# Two helices against a peroxiredoxin: reading an interface one mutation at a time

How does a small protein hold on to a surface that is partly greasy and partly charged? That is the problem here. The site offers proline, valine, leucine and methionine side chains, which want to be covered by something nonpolar. Around them stand several arginines, which want negative partners. Between the two runs a loop with a glycine in it, where there is little side chain to grip. A binder has to satisfy all three within one small footprint.

The target is a thioredoxin-dependent peroxiredoxin from Tsukamurella, possibly a single domain of it. Peroxiredoxins are enzymes that use a reactive cysteine to break down peroxides. Everything that follows, structures and binding effects alike, is computed; nothing has been measured.

Target sequence: MRIGQQAPDFALPDRTGTVRTLSELRGDGRAAVFFYLTAGLPVCVAEVGRFRDAGEEFDRRGTARIGISMDPLVRTQAFADVMEPGFPLLTDADGAVAARYDVKRGKFAVAPVRRQTFLIDTDGTVLHIVVGELRAVAHVEETLAFLRTLSG

The binder is a 72-residue helical miniprotein, and it is our first incumbent.

Starting binder sequence: GFRRQLEILEEAFRNVPPEKTPLLFEPLQELMIAAQRAGVSEALFQAMARLAVRMWEQHVRHEREEARRRGQ

A model of the two together, with the target as the first chain:
């Protein structure tokens, strides 16, 4: 996955089982698509919580927030119900979307996905990629810092 | 087992002052990773996840209170 590449579209269920797509969720704006390891882990709670708490700035900057994991739907439902993130958490149970984003790990890996956040521009291309396993809240901070450098 | 370890972390959460809540994040994360690999019931895993959310929410409240006291 490289900057300037067209972001792969997806069709994944949210907490209600309703299928959501990148194109519909992004609309004419931008999107921050982030992959997280396991709903309910403290690091994932922190990341979703920081994305939730920054919602007004993401909204002002026309940037949808979308979380994706390989958790079973029931775990994503429980997580979204407790967190009330204000944005969709999507279930990629078979990892096909994670594979298209080049974040799916092999079956022997400690975690099912690499922790990455993809900032997708208004033309549907990848504008910025945040990487890092240890400081999940840094993904929110770096995404916003990048958005602030843009004239929008 | 895993339920007893969860009970220990729940008691620790109840007994530590709010500024020390972050010390519990890593032990809980390690417990949850191990529990997932061992295939514990979804109910037990969700109990662990609920503790993680309570710890995070207390941490956020504490950080807001500290910022207010500093005039931020």
């Amino acid at each position: 996955m490289r900057i300037g590449q067209q972001a792969p579209d997806f069709a994944l269920p949210d907490r209600t089982g309703t299928v959501r797509t990148l194109s519909e969720l992004r609309g004419d704006g931008r999107a921050a698509v982030f992959f997280y390891l396991t709903a309910g882990l403290p690091v994932c709670v922190a990341e979703v919580g920081r994305f939730r708490d920054a919602g007004e700035e993401f909204d002002r900057r026309g940037t949808a927030r979308i979380g994706i994991s390989m958790d079973p739907l029931v775990r994503t439902q429980a997580f979204a119900d407790v967190m009330e993130p204000g944005f969709p958490l999507l279930t990629d149970a078979d990892g096909a979307v994670a594979a298209r984003y080049d974040v799916k790990r092999g079956k022997f890996a400690v975690a099912p996905v690499r922790r990455q956040t993809f900032l997708i521009d208004t033309d549907g291309t990848v504008l910025h990629i945040v990487v890092g396993e240890l400081r999940a809240v840094a993904h929110v901070e770096e995404t916003l810092a990048f958005l602030r450098t843009l004239s929008g | 087992g895993f339920r007893r370890q969860l009970e220990i972390l729940e008691e620790a959460f109840r007994n530590v002052p709010p500024e020390k809540t972050p010390l519990l994040f890593e032990p809980l994360q390690e417990l949850m990773i191990a529990a997932q690999r061992a295939g514990v019931s979804e109910a037990l895993f969700q109990a662990m996840a609920r503790l993680a959310v309570r710890m995070w929410e207390q941490h956020v409240r504490h950080e807001r209170e500290e910022a207010r006291r500093r005039g931020q």

In the model, two binder helices do the work. On helix 2, Leu28 and Gln29 cover the target's Pro42, and Gln29 also reaches Val43, touching its side and hydrogen-bonding to its backbone. Met32 lies on Gly40 and Leu41, Ile33 also touches Leu41, and Gln36 hydrogen-bonds to Thr38. On helix 3, Glu42 pairs with Arg75, Phe45 rests on Thr38 and Arg75, Ala49 meets Gly40, and Ala52 meets Pro42. Further along, Val53 sits among Val45, Val82 and Met83, and Trp56 covers Val45, Ala46 and Arg50.

## The glycine–proline loop

Trial 1 makes the mutation Ala52→Leu, on helix 3 of the binder. The variant is predicted to bind much more weakly, and the incumbent stays. Ala52 is a small side chain resting against the target's Pro42. With leucine there, the model no longer settles on a placement it trusts, so there are no new contacts to read. The likely reason is size: leucine probably needs more room than this spot offers.

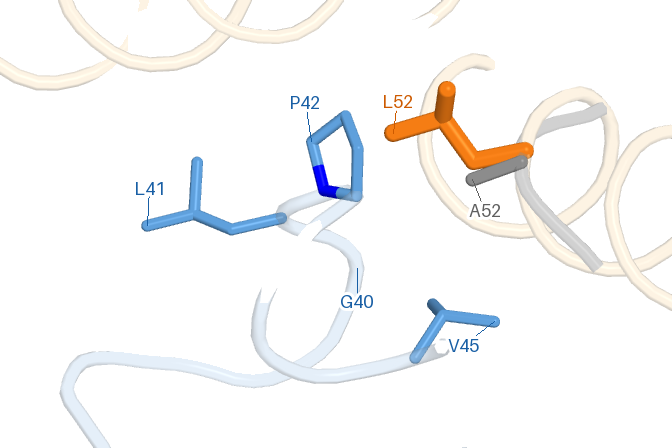
Ala52→Leu beside target residues Gly40, Leu41, Pro42 and Val45, with the old side chain in gray, the new one in orange and the target in blue. In every panel, a dashed line is a polar contact in that particular model; only those that persist from model to model count as bonds in the text.

Trial 2 moves across to helix 2 with Met32→Leu. This variant, too, is predicted to bind much more weakly than the incumbent, which is kept. Met32 covers Gly40 and Leu41 of the target. Its replacement is also nonpolar and not very different in size, yet the model again fails to commit to a placement. The contacts do not explain so large an effect. Leucine is branched where methionine is long and flexible, and that may matter, but nothing here proves it.

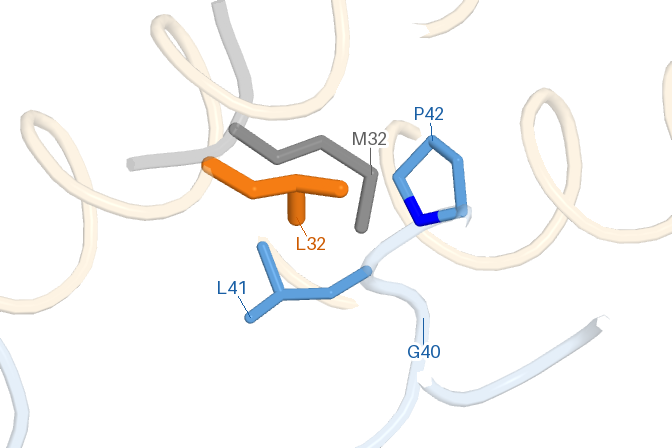
Met32→Leu beside target residues Gly40, Leu41 and Pro42.

Trial 3 returns to helix 3 with Ala52→Trp. It is predicted to bind much more weakly, so the incumbent is unchanged. The modest contact between Ala52 and Pro42 gives way to the largest side chain there is, and no trustworthy arrangement of the complex emerges. Bulk is again the plainest suspect.

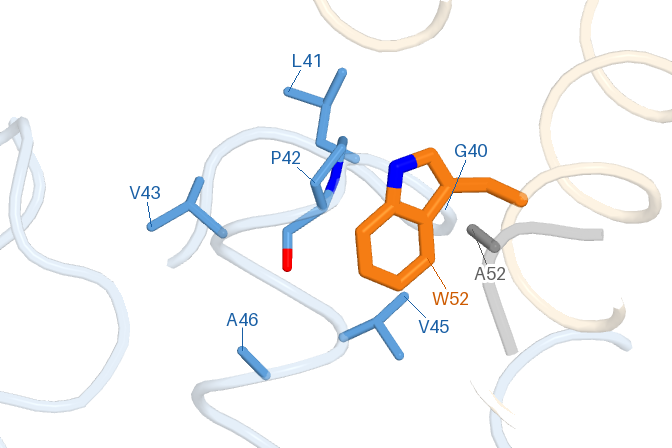
Ala52→Trp beside target residues Gly40, Leu41, Pro42, Val43, Val45 and Ala46.

Trial 4 tests Ala52→Met. Predicted binding is once more much weaker, and the mutation is dropped. Methionine is slimmer and more flexible than tryptophan, so it might be expected to bend out of the way. Even so, the contact with Pro42 cannot be traced into a dependable new pose. The inference from size still holds: a long side chain seems to be too much here, even a flexible one.

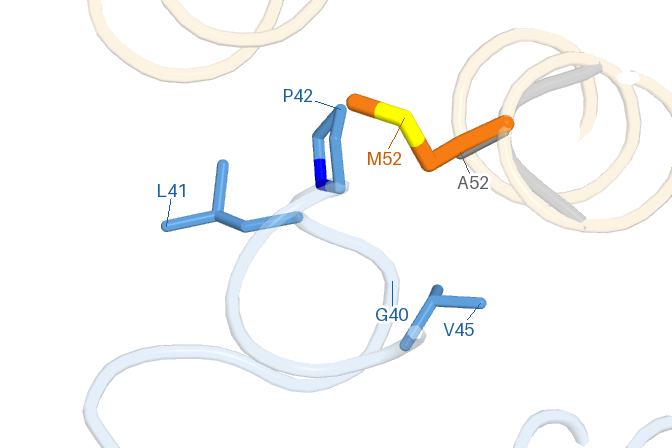
Ala52→Met, laid onto the earlier design's pose, beside target residues Gly40, Leu41, Pro42 and Val45.

## The Thr38–Arg75 corner

Trial 5 makes the mutation Phe45→Trp, on helix 3. This variant is predicted to bind more tightly, and it becomes the new incumbent. Phe45 rests on the target's Thr38 and Arg75. Trp45 keeps both of those contacts and adds a hydrogen bond from its side chain to the backbone of Ala39. Tryptophan is aromatic like phenylalanine but also carries a polar N–H group, which probably accounts for part of the gain. It may not be the whole story, because the model shifts elsewhere as well: the binder's Glu57 gains a salt bridge with Arg52, while Ile33 loses its contact with Leu41.

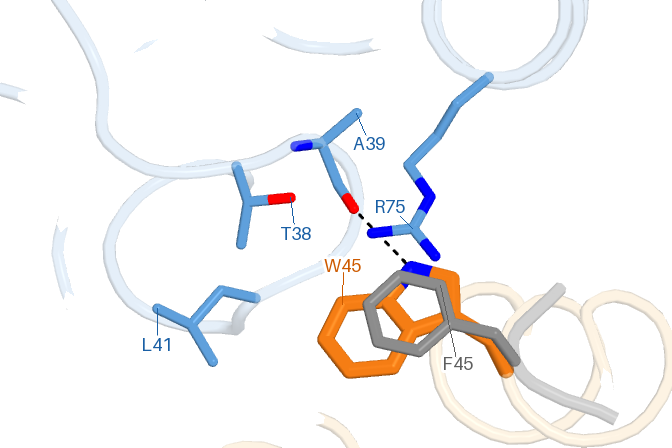
Phe45→Trp beside target residues Thr38, Ala39, Leu41 and Arg75.

Trial 6 builds on that incumbent with Gln36→Glu, on helix 2. The variant is predicted to bind about as tightly as before, so the mutation is not carried forward. In this incumbent Gln36 makes only marginal contact with Thr38 and Arg75 of the target. Glu36 forms a salt bridge with Arg75, as one would hope when a negative charge meets a positive one. Why does that not show up as a gain? Perhaps because the binder's Glu42 already serves the same arginine, so a second acid adds little.

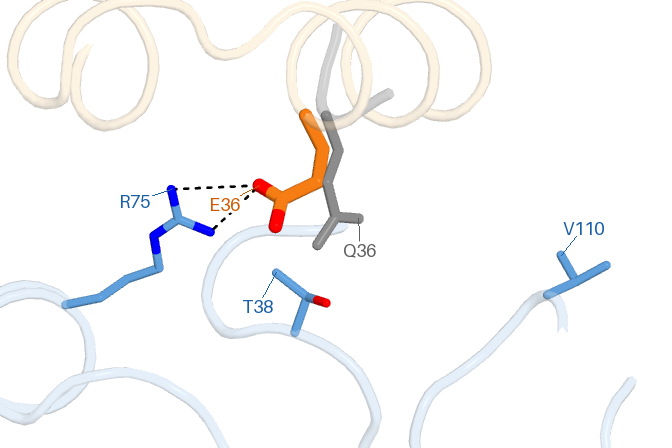
Gln36→Glu beside target residues Thr38, Arg75 and Val110.

## The nonpolar patch and the neighboring arginines

Trial 7 places a large aromatic ring in the middle of helix 3, with Ala49→Phe. It is predicted to bind much more weakly, and the incumbent holds. This is an instructive case, because the contact list grows. Ala49 touches only Gly40, whereas Phe49 touches Gly40, Val45, Phe79, Val82 and Met83 of the target. Meanwhile the binder's own Val53 loses its contact with Met83. A reasonable inference is that the ring is too big for its place and crowds a neighbor. Extra touching is not the same as a better fit.

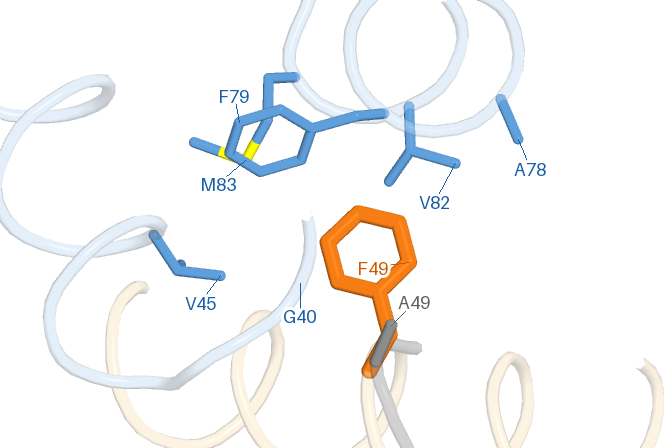
Ala49→Phe beside target residues Gly40, Val45, Ala78, Phe79, Val82 and Met83.

Trial 8 goes further along helix 3 with Trp56→Phe. Predicted binding is essentially unchanged, and the incumbent keeps its tryptophan. Trp56 covers Val45, Ala46 and Arg50 of the target. Phe56 covers the same three and also touches Gly49, while the binder's Glu63 picks up a salt bridge with Arg50. Both side chains are flat, nonpolar aromatics, which likely explains why one can stand in for the other.

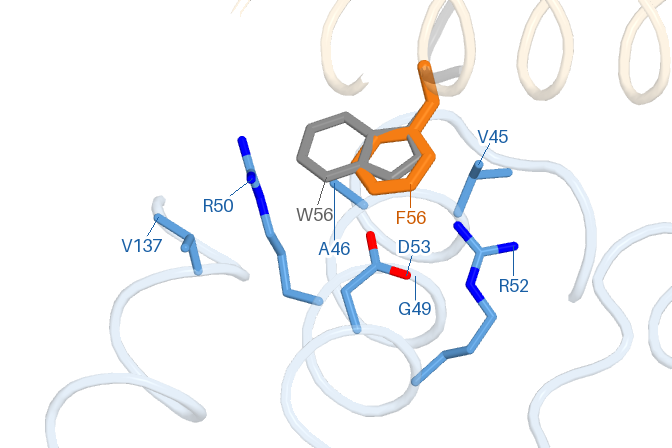
Trp56→Phe beside target residues Val45, Ala46, Gly49, Arg50, Arg52, Asp53 and Val137.

Trial 9 takes the next residue, with Glu57→Asp. This one is also predicted to bind about equally tightly, and it is left behind. Glu57 forms a salt bridge with the target's Arg52, and Asp57 forms the same one. The negative charge survives the loss of one carbon, so a level result makes sense.

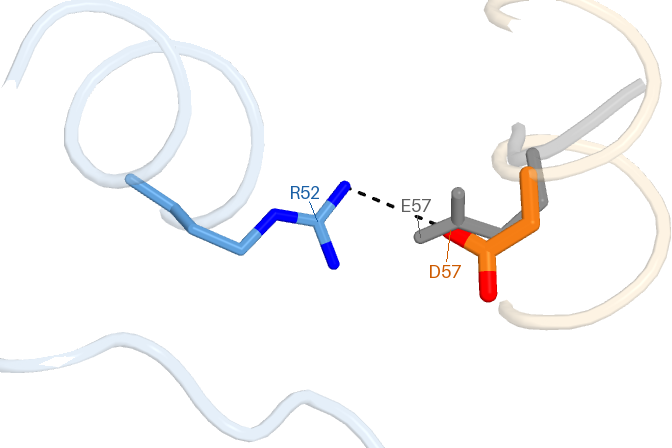
Glu57→Asp beside target residue Arg52.

## Position 52 and the proline again

Trial 10 is Ala52→Ile. The variant is predicted to bind much more weakly, and the incumbent stays in place. Ala52 still rests on Pro42 in the incumbent, and with isoleucine the model once more offers no reliable pose. Isoleucine is compact for a nonpolar side chain, but it is still clearly larger than alanine, so the size argument carries over.

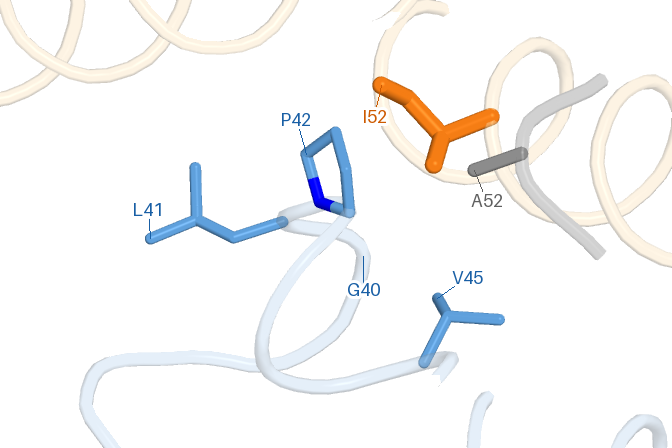
Ala52→Ile beside target residues Gly40, Leu41, Pro42 and Val45.

Trial 11 keeps to the same position with Ala52→Ser. It is predicted to bind more tightly, and it becomes the new incumbent, now carrying both Trp45 and Ser52. Ser52 keeps the contact with Pro42 and adds a hydrogen bond from its side chain to the backbone of Gly40. Serine is close to alanine in size but brings a hydroxyl group. The probable lesson is that this tight spot has room for a little polarity, though not for bulk.

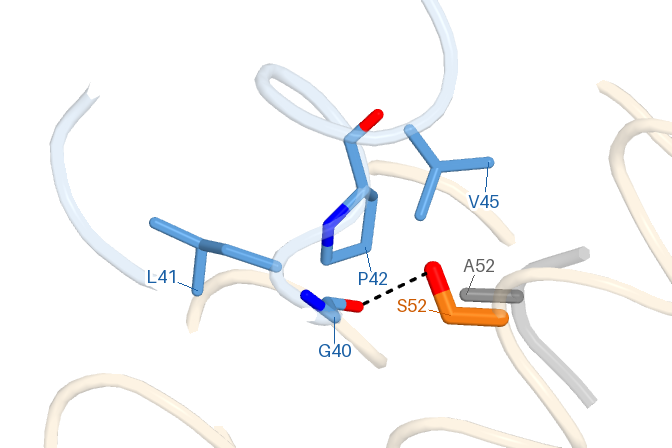
Ala52→Ser beside target residues Gly40, Leu41, Pro42 and Val45.

## The Val45–Met83 patch and its edge

Trial 12 is Val53→Asp, one residue along on helix 3. It is predicted to bind much more weakly, and the mutation is discarded. Val53 sits against Val45, Val82 and Met83 of the target, a thoroughly nonpolar group. With aspartate there, no dependable pose remains. A charged side chain facing greasy neighbors has nothing to pair with, which is the likely trouble.

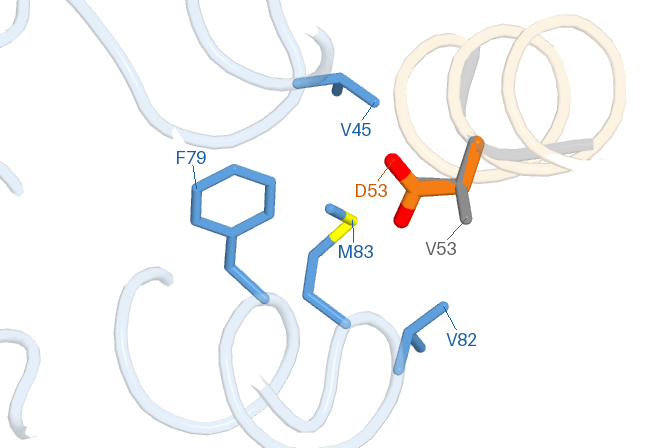
Val53→Asp, laid onto the earlier design's pose, beside target residues Val45, Phe79, Val82 and Met83.

Trial 13 repeats Trp56→Phe, this time with Ser52 in the background. Predicted binding again stays level, and the incumbent is retained. The contacts also repeat: Val45, Ala46 and Arg50 remain covered, Gly49 is added, and Glu63 pairs with Arg50. The interchange of the two aromatics does not seem to depend on what sits at position 52.

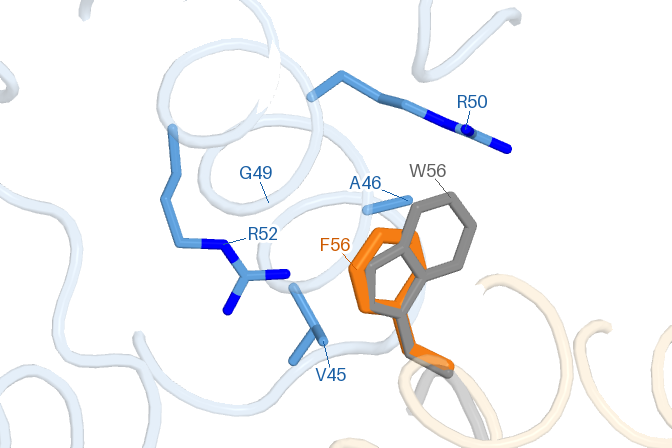
Trp56→Phe, in the Ser52 background, beside target residues Val45, Ala46, Gly49, Arg50 and Arg52.

## The acid facing Arg75

Trial 14 makes the mutation Glu42→Asp, near the start of helix 3. The variant is predicted to bind more weakly, and the incumbent survives. Glu42 holds a salt bridge with the target's Arg75, while Asp42 has only a glancing contact with it. The charge is the same but the side chain is shorter, and here it probably falls short. Compare position 57, where the same shortening keeps its salt bridge.

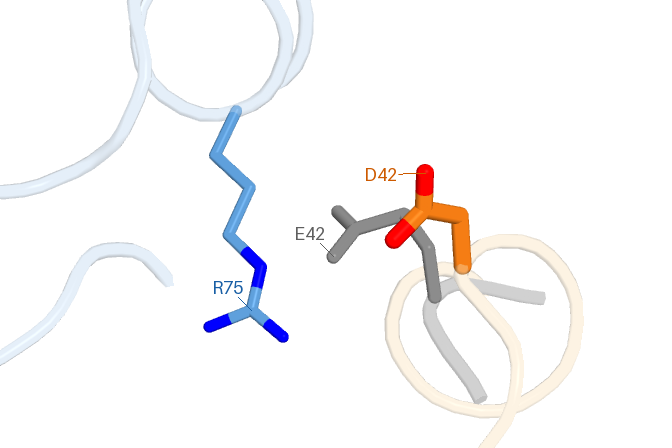
Glu42→Asp beside target residue Arg75.

## Helix 2 along Leu41, Pro42 and Val43

Trial 15 is Gln29→Leu. It is predicted to bind much more weakly, so glutamine stays. Gln29 touches Leu41, Pro42 and Val43, and its side chain hydrogen-bonds to the backbone of Val43. Leu29 keeps Leu41 and Pro42 but loses Val43 altogether, hydrogen bond included. Leucine's side chain cannot hydrogen-bond, and that loss probably matters.

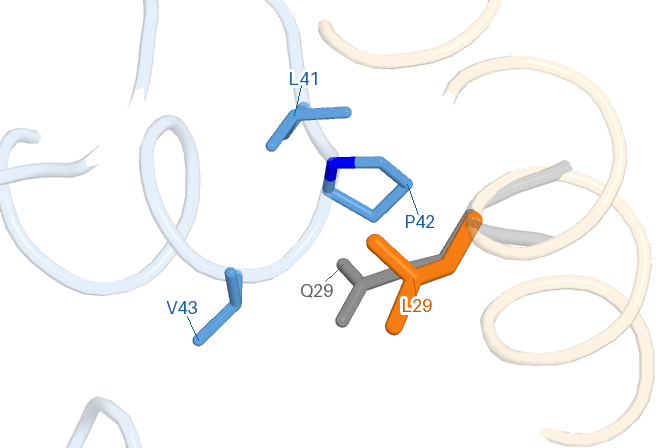
Gln29→Leu beside target residues Leu41, Pro42 and Val43.

Trial 16 tries Gln29→Val. This, too, is predicted to bind much more weakly, and the incumbent is unchanged. Val29 touches only Pro42, and the hydrogen bond to Val43 is gone again. Elsewhere, the binder's Gln36 loses its hydrogen bond to Thr38. Valine is both shorter than glutamine and nonpolar, so reach and polarity are likely lost together.

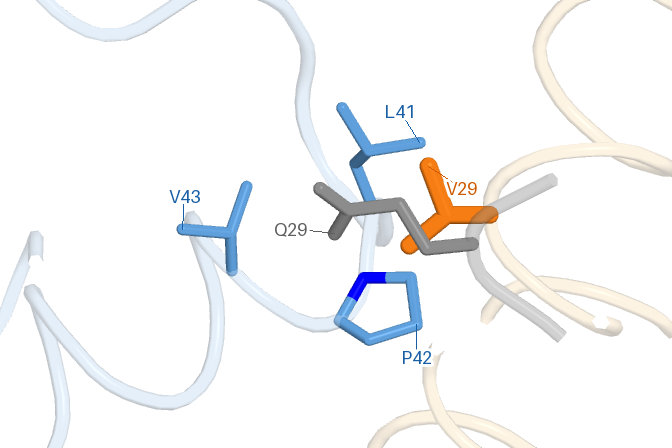
Gln29→Val beside target residues Leu41, Pro42 and Val43.

## The design that remains

The best design is the starting binder with two mutations, Phe45→Trp and Ala52→Ser. It is predicted to bind much more tightly than the start, in a confidently modelled pose.

Final binder sequence: GFRRQLEILEEAFRNVPPEKTPLLFEPLQELMIAAQRAGVSEALWQAMARLSVRMWEQHVRHEREEARRRGQ

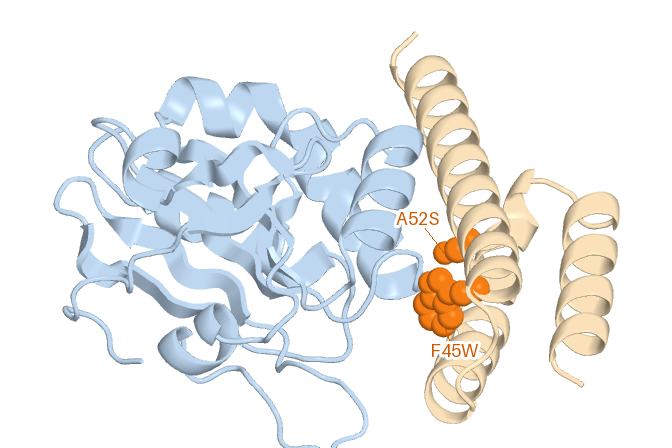
The whole final complex, with the target in pale blue, the binder in pale orange and the side chains that differ from the start as orange spheres.

## What this target wants from a binder

Opposite the Gly40–Pro42 loop, the predictions favor small side chains on helix 3. Position 52 does best with serine, tolerates alanine, and does badly with leucine, isoleucine, methionine or tryptophan. Position 49 wants to stay alanine rather than become phenylalanine.

Around Thr38 and Arg75, position 45 favors tryptophan over phenylalanine, and position 42 favors glutamate over the shorter aspartate. At position 36, glutamine and glutamate come out level.

On helix 2, position 29 calls for glutamine, which combines reach with a hydrogen bond to the Val43 backbone; neither nonpolar replacement makes up for it. Position 32 favors methionine over leucine, for reasons the contacts leave open.

Over the nonpolar patch, position 53 should stay valine or something similarly greasy, though only aspartate has been tried against it. Position 56 accepts either tryptophan or phenylalanine. Position 57 accepts either acid, but its salt bridge with Arg52 is absent from the final model, so it deserves little weight.

The broad advice, as far as these predictions go, is to keep helix 3 slim where it meets the loop, spend polar groups where they can reach the backbone, match Arg75 with an acid that is long enough, and keep charge away from Val45, Val82 and Met83.